Substitutions at the interface of a helical minibinder and an endonuclease

The target, an endonuclease from the Bacteroidota/Chlorobiota group: MPYYVYITTNPGRSTLFIGMSDNLCEQLNEHYKNRGDRQTFPGRYYCYKLIYYETYKTAQKAIEREKELKKWSHKKKKTLIENENPQWEFINYL

The starting design, a 93-residue minibinder: NIVKEIKKLIDEAISIFKILKKAGDPKKSISKSLEKFFDKLEELVAKASGDTAEILDKGINELEKILDNYKGSSRKIASDLINGLQYFKSKLQ

Predicted structure:
Amino acid sequence: MPYYVYITTNPGRSTLFIGMSDNLCEQLNEHYKNRGDRQTFPGRYYCYKLIYYETYKTAQKAIEREKELKKWSHKKKKTLIENENPQWEFINYL
Amino acid sequence: NIVKEIKKLIDEAISIFKILKKAGDPKKSISKSLEKFFDKLEELVAKASGDTAEILDKGINELEKILDNYKGSSRKIASDLINGLQYFKSKLQ
């Protein structure tokens, strides 16, 4: 039922990826499995570490939020992350 | 010229979007196109400057409108191209 809008980063915390999923744990496992893939953004930039997420009851609301976050500057995304996760701790749900 | 290369990158994304709309199982037929897109993206990120942000932003906005017509795995692949372009834009700022 829940839809996730999430932000992952590489281990060095220099690059952000924004995605949406109805199964966040499986999606994070896929990002990890696909590290180094040259045909995807999260594969190329090793964005498999979860640092932030939001939940929504409908896919439509999650899609709208995902589109909004993707338009934000890096600075604005950084502020969003730091309001909830000031230490940039990796969230482990594996 | 860098502006022409950015326009070509946007055109490549549009071409990939069209393939995703037509194909039943695009995985092998599109994988080389995806690799080429991200190879070129990475190259341009390394050498572009802030004065190219407007042309990049216009291309991103066009692709985001088209994205609304995509669902499922095709939408995920198409959205990933936009993720790359948004990353590029963020490096110009």

The site on the target is largely basic and aromatic. Binder helix 2 lies against target R38, Q39, T40, F41 and R44, and helix 3 faces target K67 and K71. Helix 4 runs across target F17, F41 and Y45 and also meets K70. All structures and effects described here come from computation, with no experimental measurement.

Each variant is made from, and compared with, the working design, meaning the best one so far. Substitutions are always in the binder, and target residues are identified as such.

1. L34I/Y87F alters L34 in helix 2, which rests on target Q39, and Y87 in helix 4, which lies against target T15, F41 and Y45. The variant is expected to be a much weaker binder. Both new side chains keep the old partners, so the contacts do not explain the loss. The missing hydroxyl could matter, as could placing β-branched isoleucine in a helix.

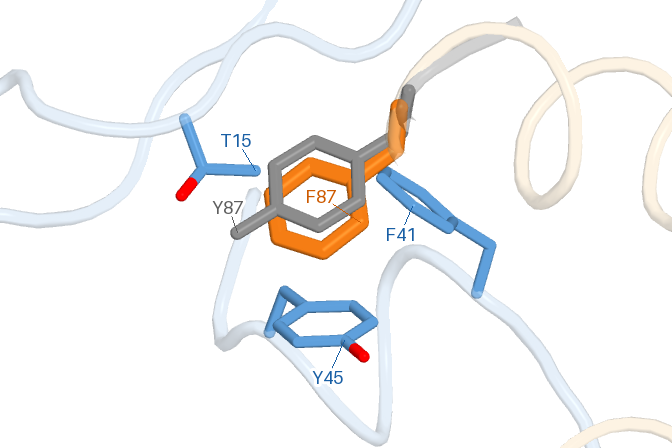
Y87F beside target T15, F41 and Y45, with the old side chain gray, the new one orange and target residues blue. Dashes in these pictures mark polar contacts in a single prediction; the text goes by what most predictions agree on, which may be fewer bonds.

2. Q86D/Y87I replaces the same tyrosine along with Q86, which hydrogen-bonds to the backbone of target K70. The pair is expected to reduce affinity sharply. D86 touches target K70 without the hydrogen bond, and I87 reaches only target F41. Aspartate cannot donate a hydrogen bond as an amide does, and isoleucine lacks a broad ring, so either may contribute.

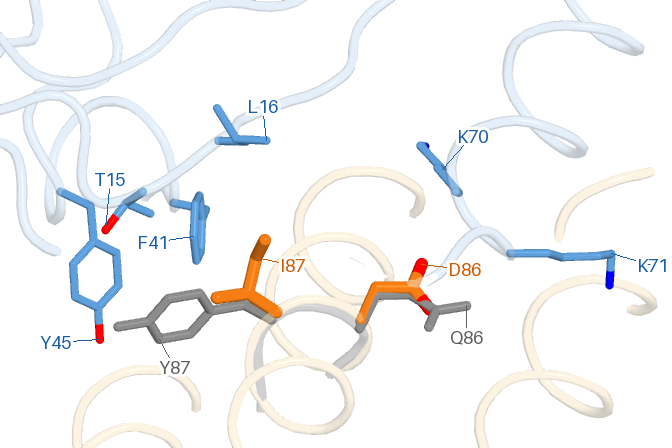
Y87I and Q86D with target T15, L16, F41, Y45, K70 and K71.

3. N83Q lengthens a helix 4 side chain that contacts target F17 and K70. This is expected to enhance affinity, and the variant becomes the working design. Q83 keeps those partners, adds target I18 and hydrogen-bonds to its backbone. The extra methylene probably brings the amide within reach of the target strand.

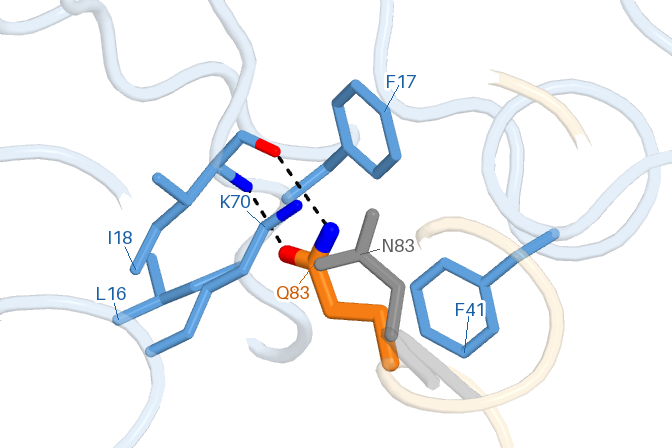
N83Q with target L16, F17, I18, F41 and K70.

4. E42Y/Q86E changes E42 in helix 2, salt-bridged to target R44, and Q86, hydrogen-bonded to the backbone of target K70. A weaker binder is expected. Y42 lies against target R44 and Y45, while E86 only grazes target K70 and K71. The new ring contact apparently fails to repay the lost salt bridge and hydrogen bond.

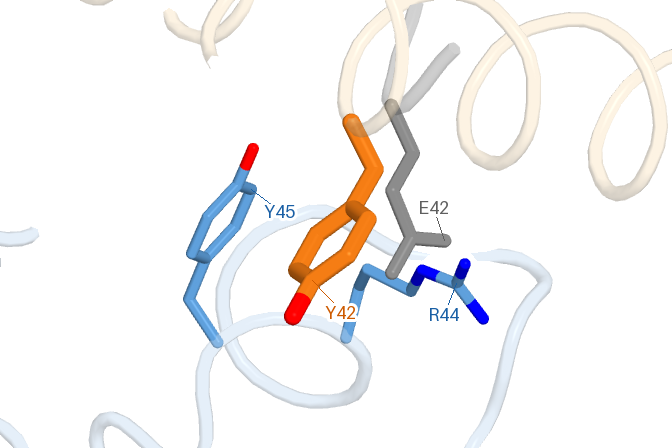
E42Y with target R44 and Y45.

5. E64D/L67E falls in helix 3, where E64 now only brushes target K71 and L67 makes no lasting contact. The variant is expected to be a stronger binder and becomes the working design. D64 forms salt bridges with target K67 and K71, plus a backbone hydrogen bond with K67, and E67 pairs with target K70. Well-placed carboxylates plausibly suit this lysine cluster, though the share of each substitution is unknown.

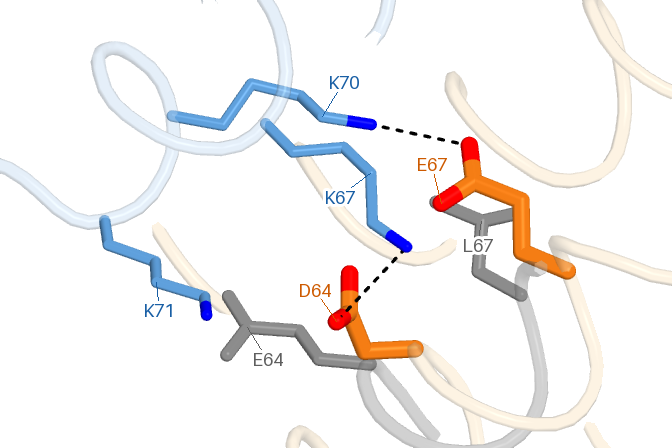
E64D and L67E with target K67, K70 and K71.

6. R75K/Y87F involves two helix 4 residues. R75 touches target I63 and pairs with target E66, close to the like charge of target K70, while Y87 covers target T15, F41 and Y45. The substitutions are expected to reduce affinity. F87 keeps its partners, but K75 loses steady contact, and salt bridges from D64 to target K67 and E67 to target K70 disappear. Lysine may be unable to replace the longer, broader arginine, although Y87F is also shared with variant 1.

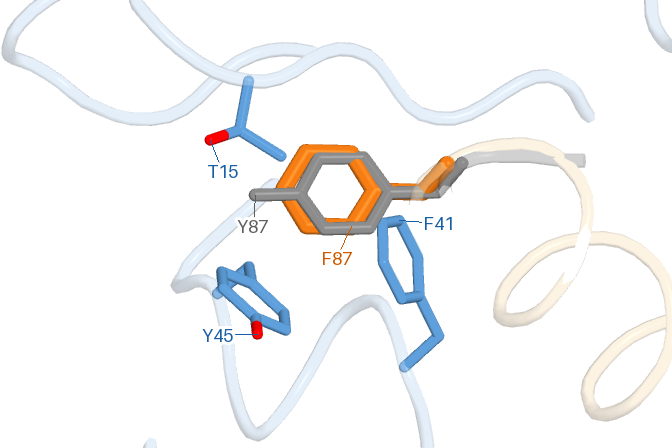
Y87F with target T15, F41 and Y45.

7. E42D/Y87H shortens the acid paired with target R44 and changes the ring on target T15, F41 and Y45. Expected affinity is essentially unchanged, so the working design stands. D42 keeps the salt bridge and adds a hydrogen bond to target Y45, while H87 retains target F41 and Y45. The charge pair and a polar ring both survive, which may explain the tolerance.

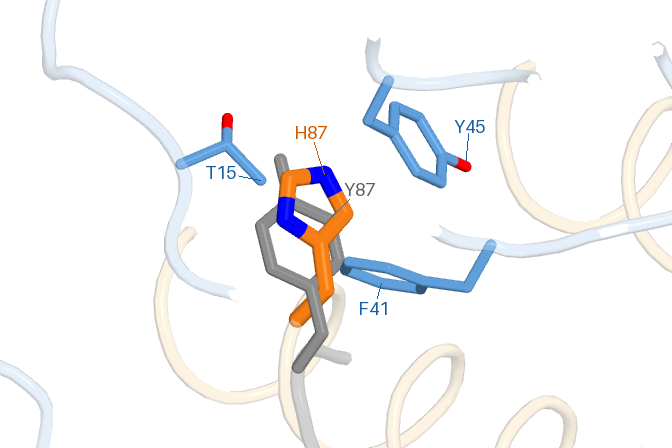
Y87H with target T15, F41 and Y45.

8. S31K replaces a helix 2 serine that scarcely reaches target Q39. The variant is expected to bind about as well as the working design and is not kept. K31 does lie against target Q39, but this peripheral contact seems to add little.

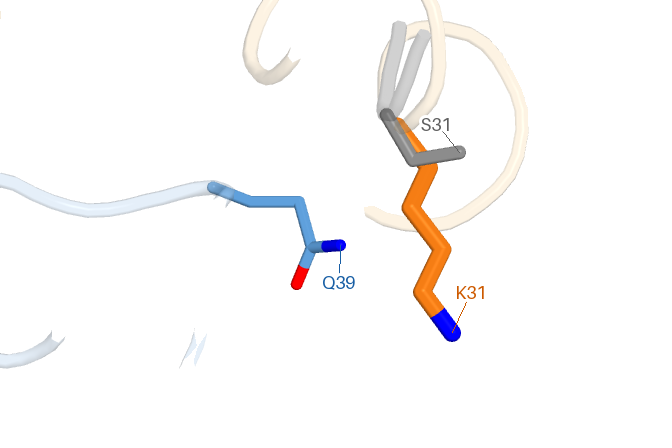
S31K with target Q39.

9. S31K/S90D combines the substitution near target Q39 with one at S90, late in helix 4, which has no stable partner. The combination is expected to enhance affinity, and both substitutions enter the working design. K31 again meets target Q39. D90 contacts target S73 and H74 and hydrogen-bonds to the H74 backbone. Since S31K alone was neutral, the gain probably comes from D90, whose carboxylate can accept a bond from a backbone NH.

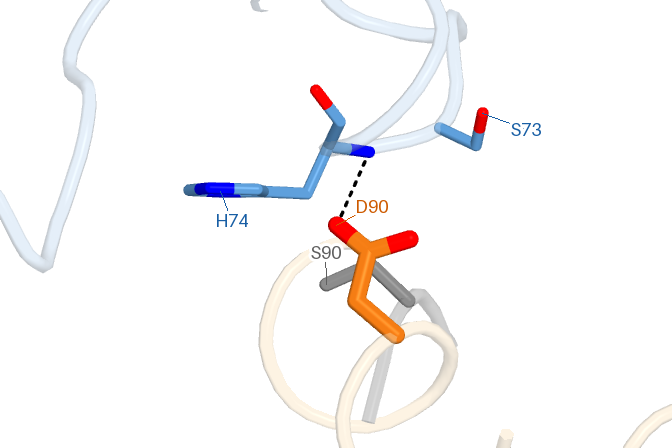
S90D with target S73 and H74.

10. F38K replaces the helix 2 ring that sits among target Q39, T40, F41 and R44. A far weaker binder is expected, and no reliable binding arrangement is predicted. With no contacts to inspect, one plausible explanation is that a positive charge is poorly tolerated so near target R38 and R44.

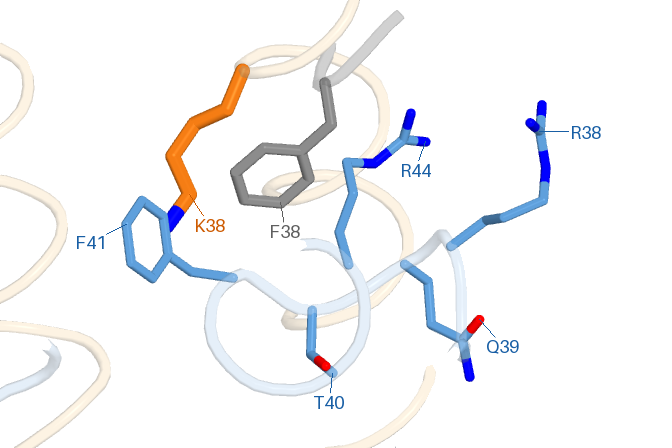
F38K, superimposed on the working design's pose, with target R38, Q39, T40, F41 and R44.

11. E42D/Y87H returns on the current working design, where E42 pairs with target R44 and Y87 touches target T15, F41 and Y45. Again no appreciable change in affinity is expected. D42 engages target R44 and Y45, while H87 contacts only target F41. A gain at one position could be masking a loss at the other.

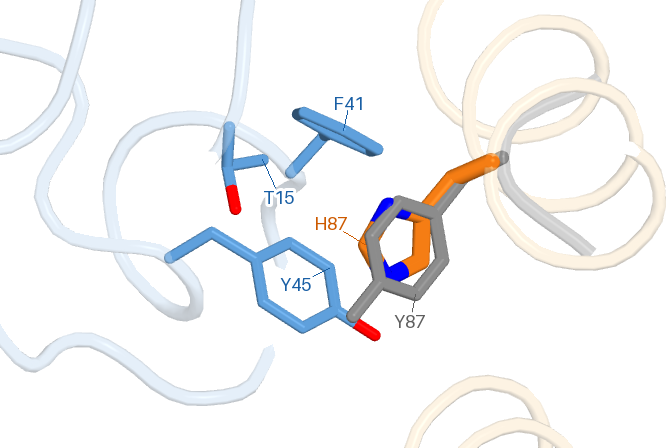
Y87H with target T15, F41 and Y45.

12. Y87H alone tests the ring on target T15, F41 and Y45. This variant is expected to be an equivalent binder, and the tyrosine stays. H87 keeps target F41 and Y45, which suggests that the T15 contact is dispensable and that E42D was not hiding a substantial loss.

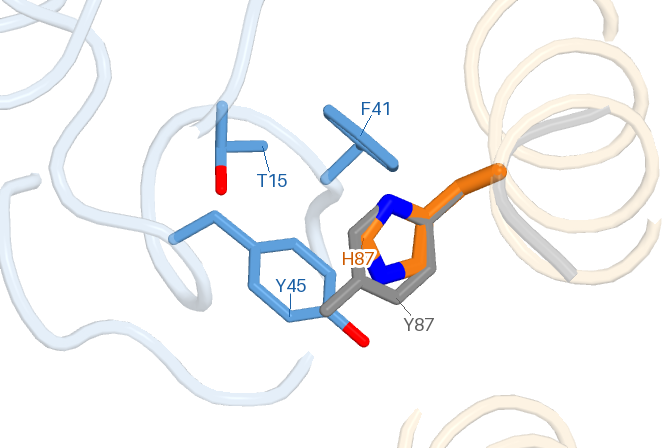
Y87H on its own, with target T15, F41 and Y45.

13. E35G/D80Y changes E35 in helix 2, which touches target R38 and Q39 and makes a backbone hydrogen bond with target R44. It also replaces D80 in helix 4, which contacts target T40 and hydrogen-bonds to the backbone of target F41. Expected affinity stays level, and neither substitution is kept. Y80 spreads over target F17, T40, F41 and P42, while G35 barely makes contact and helix 2 loses its hold on target Q39. The added packing may offset the lost interactions.

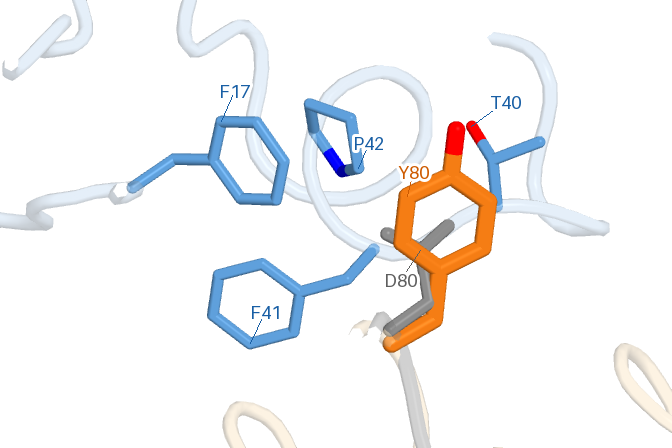
D80Y with target F17, T40, F41 and P42.

14. E35Q/Q83L removes the charge beside target R38 and Q39 and the amide bonded to the backbone of target I18. The variant is expected to be a weaker binder. Q35 keeps target R38 and the backbone bond with R44. L83 lies against target F17, F41 and K70 but loses I18. As glycine was tolerated at position 35, the missing hydrogen bond at 83 is the likelier cause.

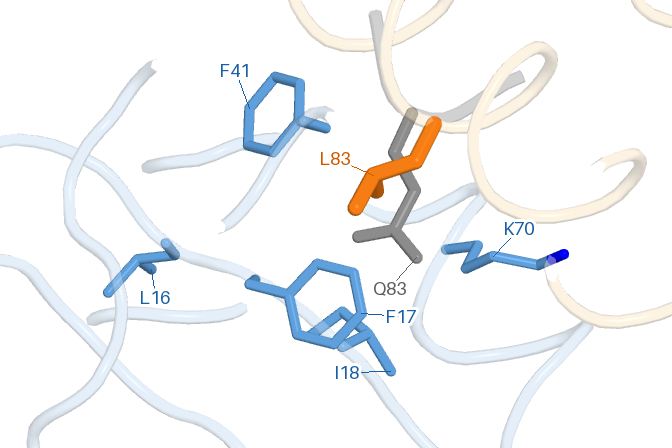
Q83L with target L16, F17, I18, F41 and K70.

15. E42D/D80Y alters the acid paired with target R44 and the acid on target T40 and F41. The pair is expected to leave affinity much as it is, and the working design remains. D42 keeps its salt bridge and adds target Y45, and Y80 again adds target F17 and P42. A longer list of contacts need not mean higher predicted affinity.

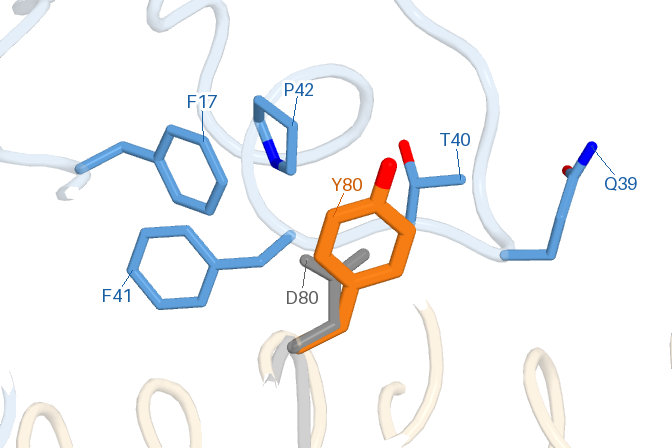
D80Y with target F17, Q39, T40, F41 and P42.

16. D80Y alone replaces the aspartate that touches target T40 and bonds to the backbone of target F41. A comparable binder is expected, so D80 is retained. Y80 covers target F17, T40, F41 and P42 without the hydrogen bond. Aromatic packing and the polar interaction appear to be worth about the same here.

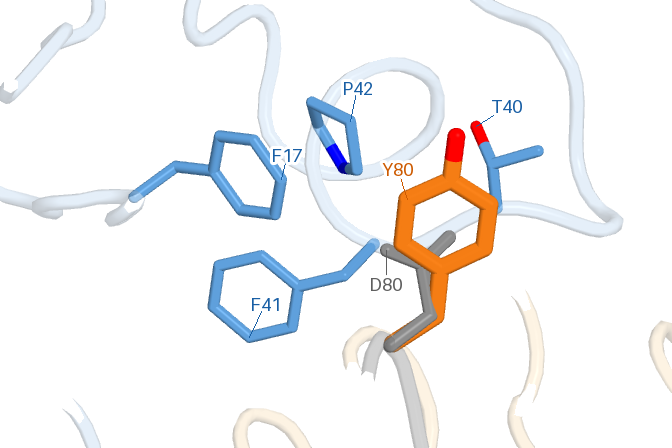
D80Y on its own, with target F17, T40, F41 and P42.

17. D39Q/Q86D changes D39 in helix 2, salt-bridged to target R38 and R44, and Q86, which now rests on target K71. This is expected to reduce affinity greatly, and the complex cannot be modelled with confidence. Neutralizing the partner of these arginines is a plausible cause, but Q86D also appeared in variant 2 and may share the responsibility.

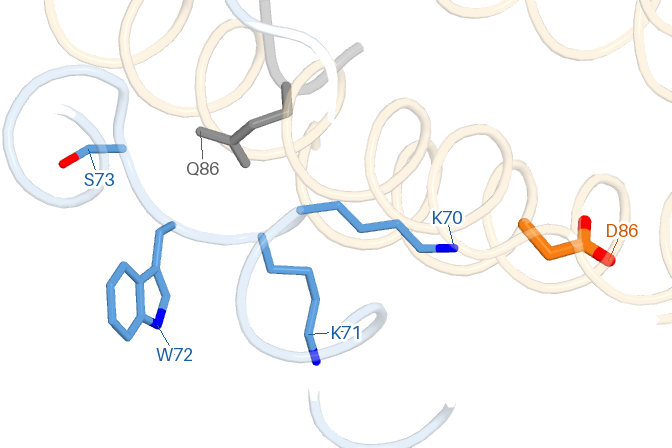
Q86D, superimposed on the working design's pose, with target K70, K71, W72 and S73.

18. F38A/N61V trims the ring among target Q39, T40, F41 and R44 and replaces N61 in helix 3, which grazes target K71. The variant is expected to bind with similar affinity and is not carried forward. A38 hardly reaches target R44, V61 has no steady partner, and E42 gains a salt bridge with target R38. Unless these other changes compensate, the ring is dispensable, which suggests that F38K suffered mainly from the lysine it introduced.

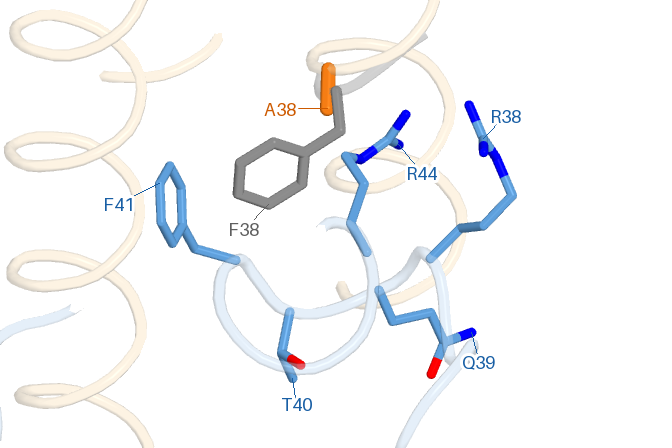
F38A with target R38, Q39, T40, F41 and R44.

19. D64N/Q83G replaces the acid paired with target K67 and K71 and the glutamine on target F17, I18 and K70. The substitutions are expected to reduce affinity. N64 only skims the lysines, G83 makes no stable contact, and E67 loses its salt bridges as well. Both substitutions undo interactions that accompanied earlier gains, and glycine may also loosen the helix, so either could be responsible.

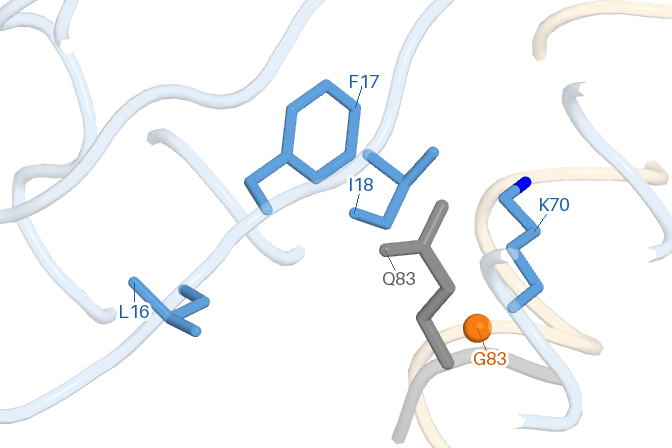
Q83G with target L16, F17, I18 and K70.

The best design overall is variant 9, which carries S31K/E64D/L67E/N83Q/S90D and is expected to be a much stronger binder than the starting design. Its interface is predicted with confidence.

The final sequence: NIVKEIKKLIDEAISIFKILKKAGDPKKSIKKSLEKFFDKLEELVAKASGDTAEILDKGINELDKIEDNYKGSSRKIASDLIQGLQYFKDKLQ

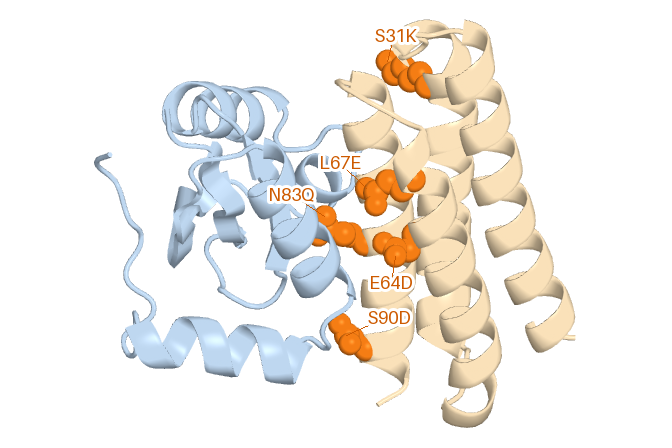
The whole final complex, with the target pale blue, the binder pale orange and side chains that differ from the start shown as orange spheres.

Against this target, the predictions favor acids facing the basic patches: D64, E67 and D68 opposite target K67, K70 and K71, and D39 with either E42 or D42 opposite target R38 and R44. They also favor side chains that can hydrogen-bond to the target backbone, namely Q83 at target I18 and D90 at target H74. Position 87 suits a polar ring, tyrosine or histidine, against target F41 and Y45. Positions 31, 35 and 80 appear more permissive, and position 38 accepts phenylalanine or, alongside N61V, alanine.

The clearest thing to avoid is lysine at position 38. The predictions also argue for keeping R75 and Q86, and against acids at 86, phenylalanine or isoleucine at 87, leucine or glycine at 83, and neutral amides at 39 or 64, though all of this evidence comes from paired substitutions. Overall, well-placed charges and backbone hydrogen bonds are expected to do more for affinity here than added bulk.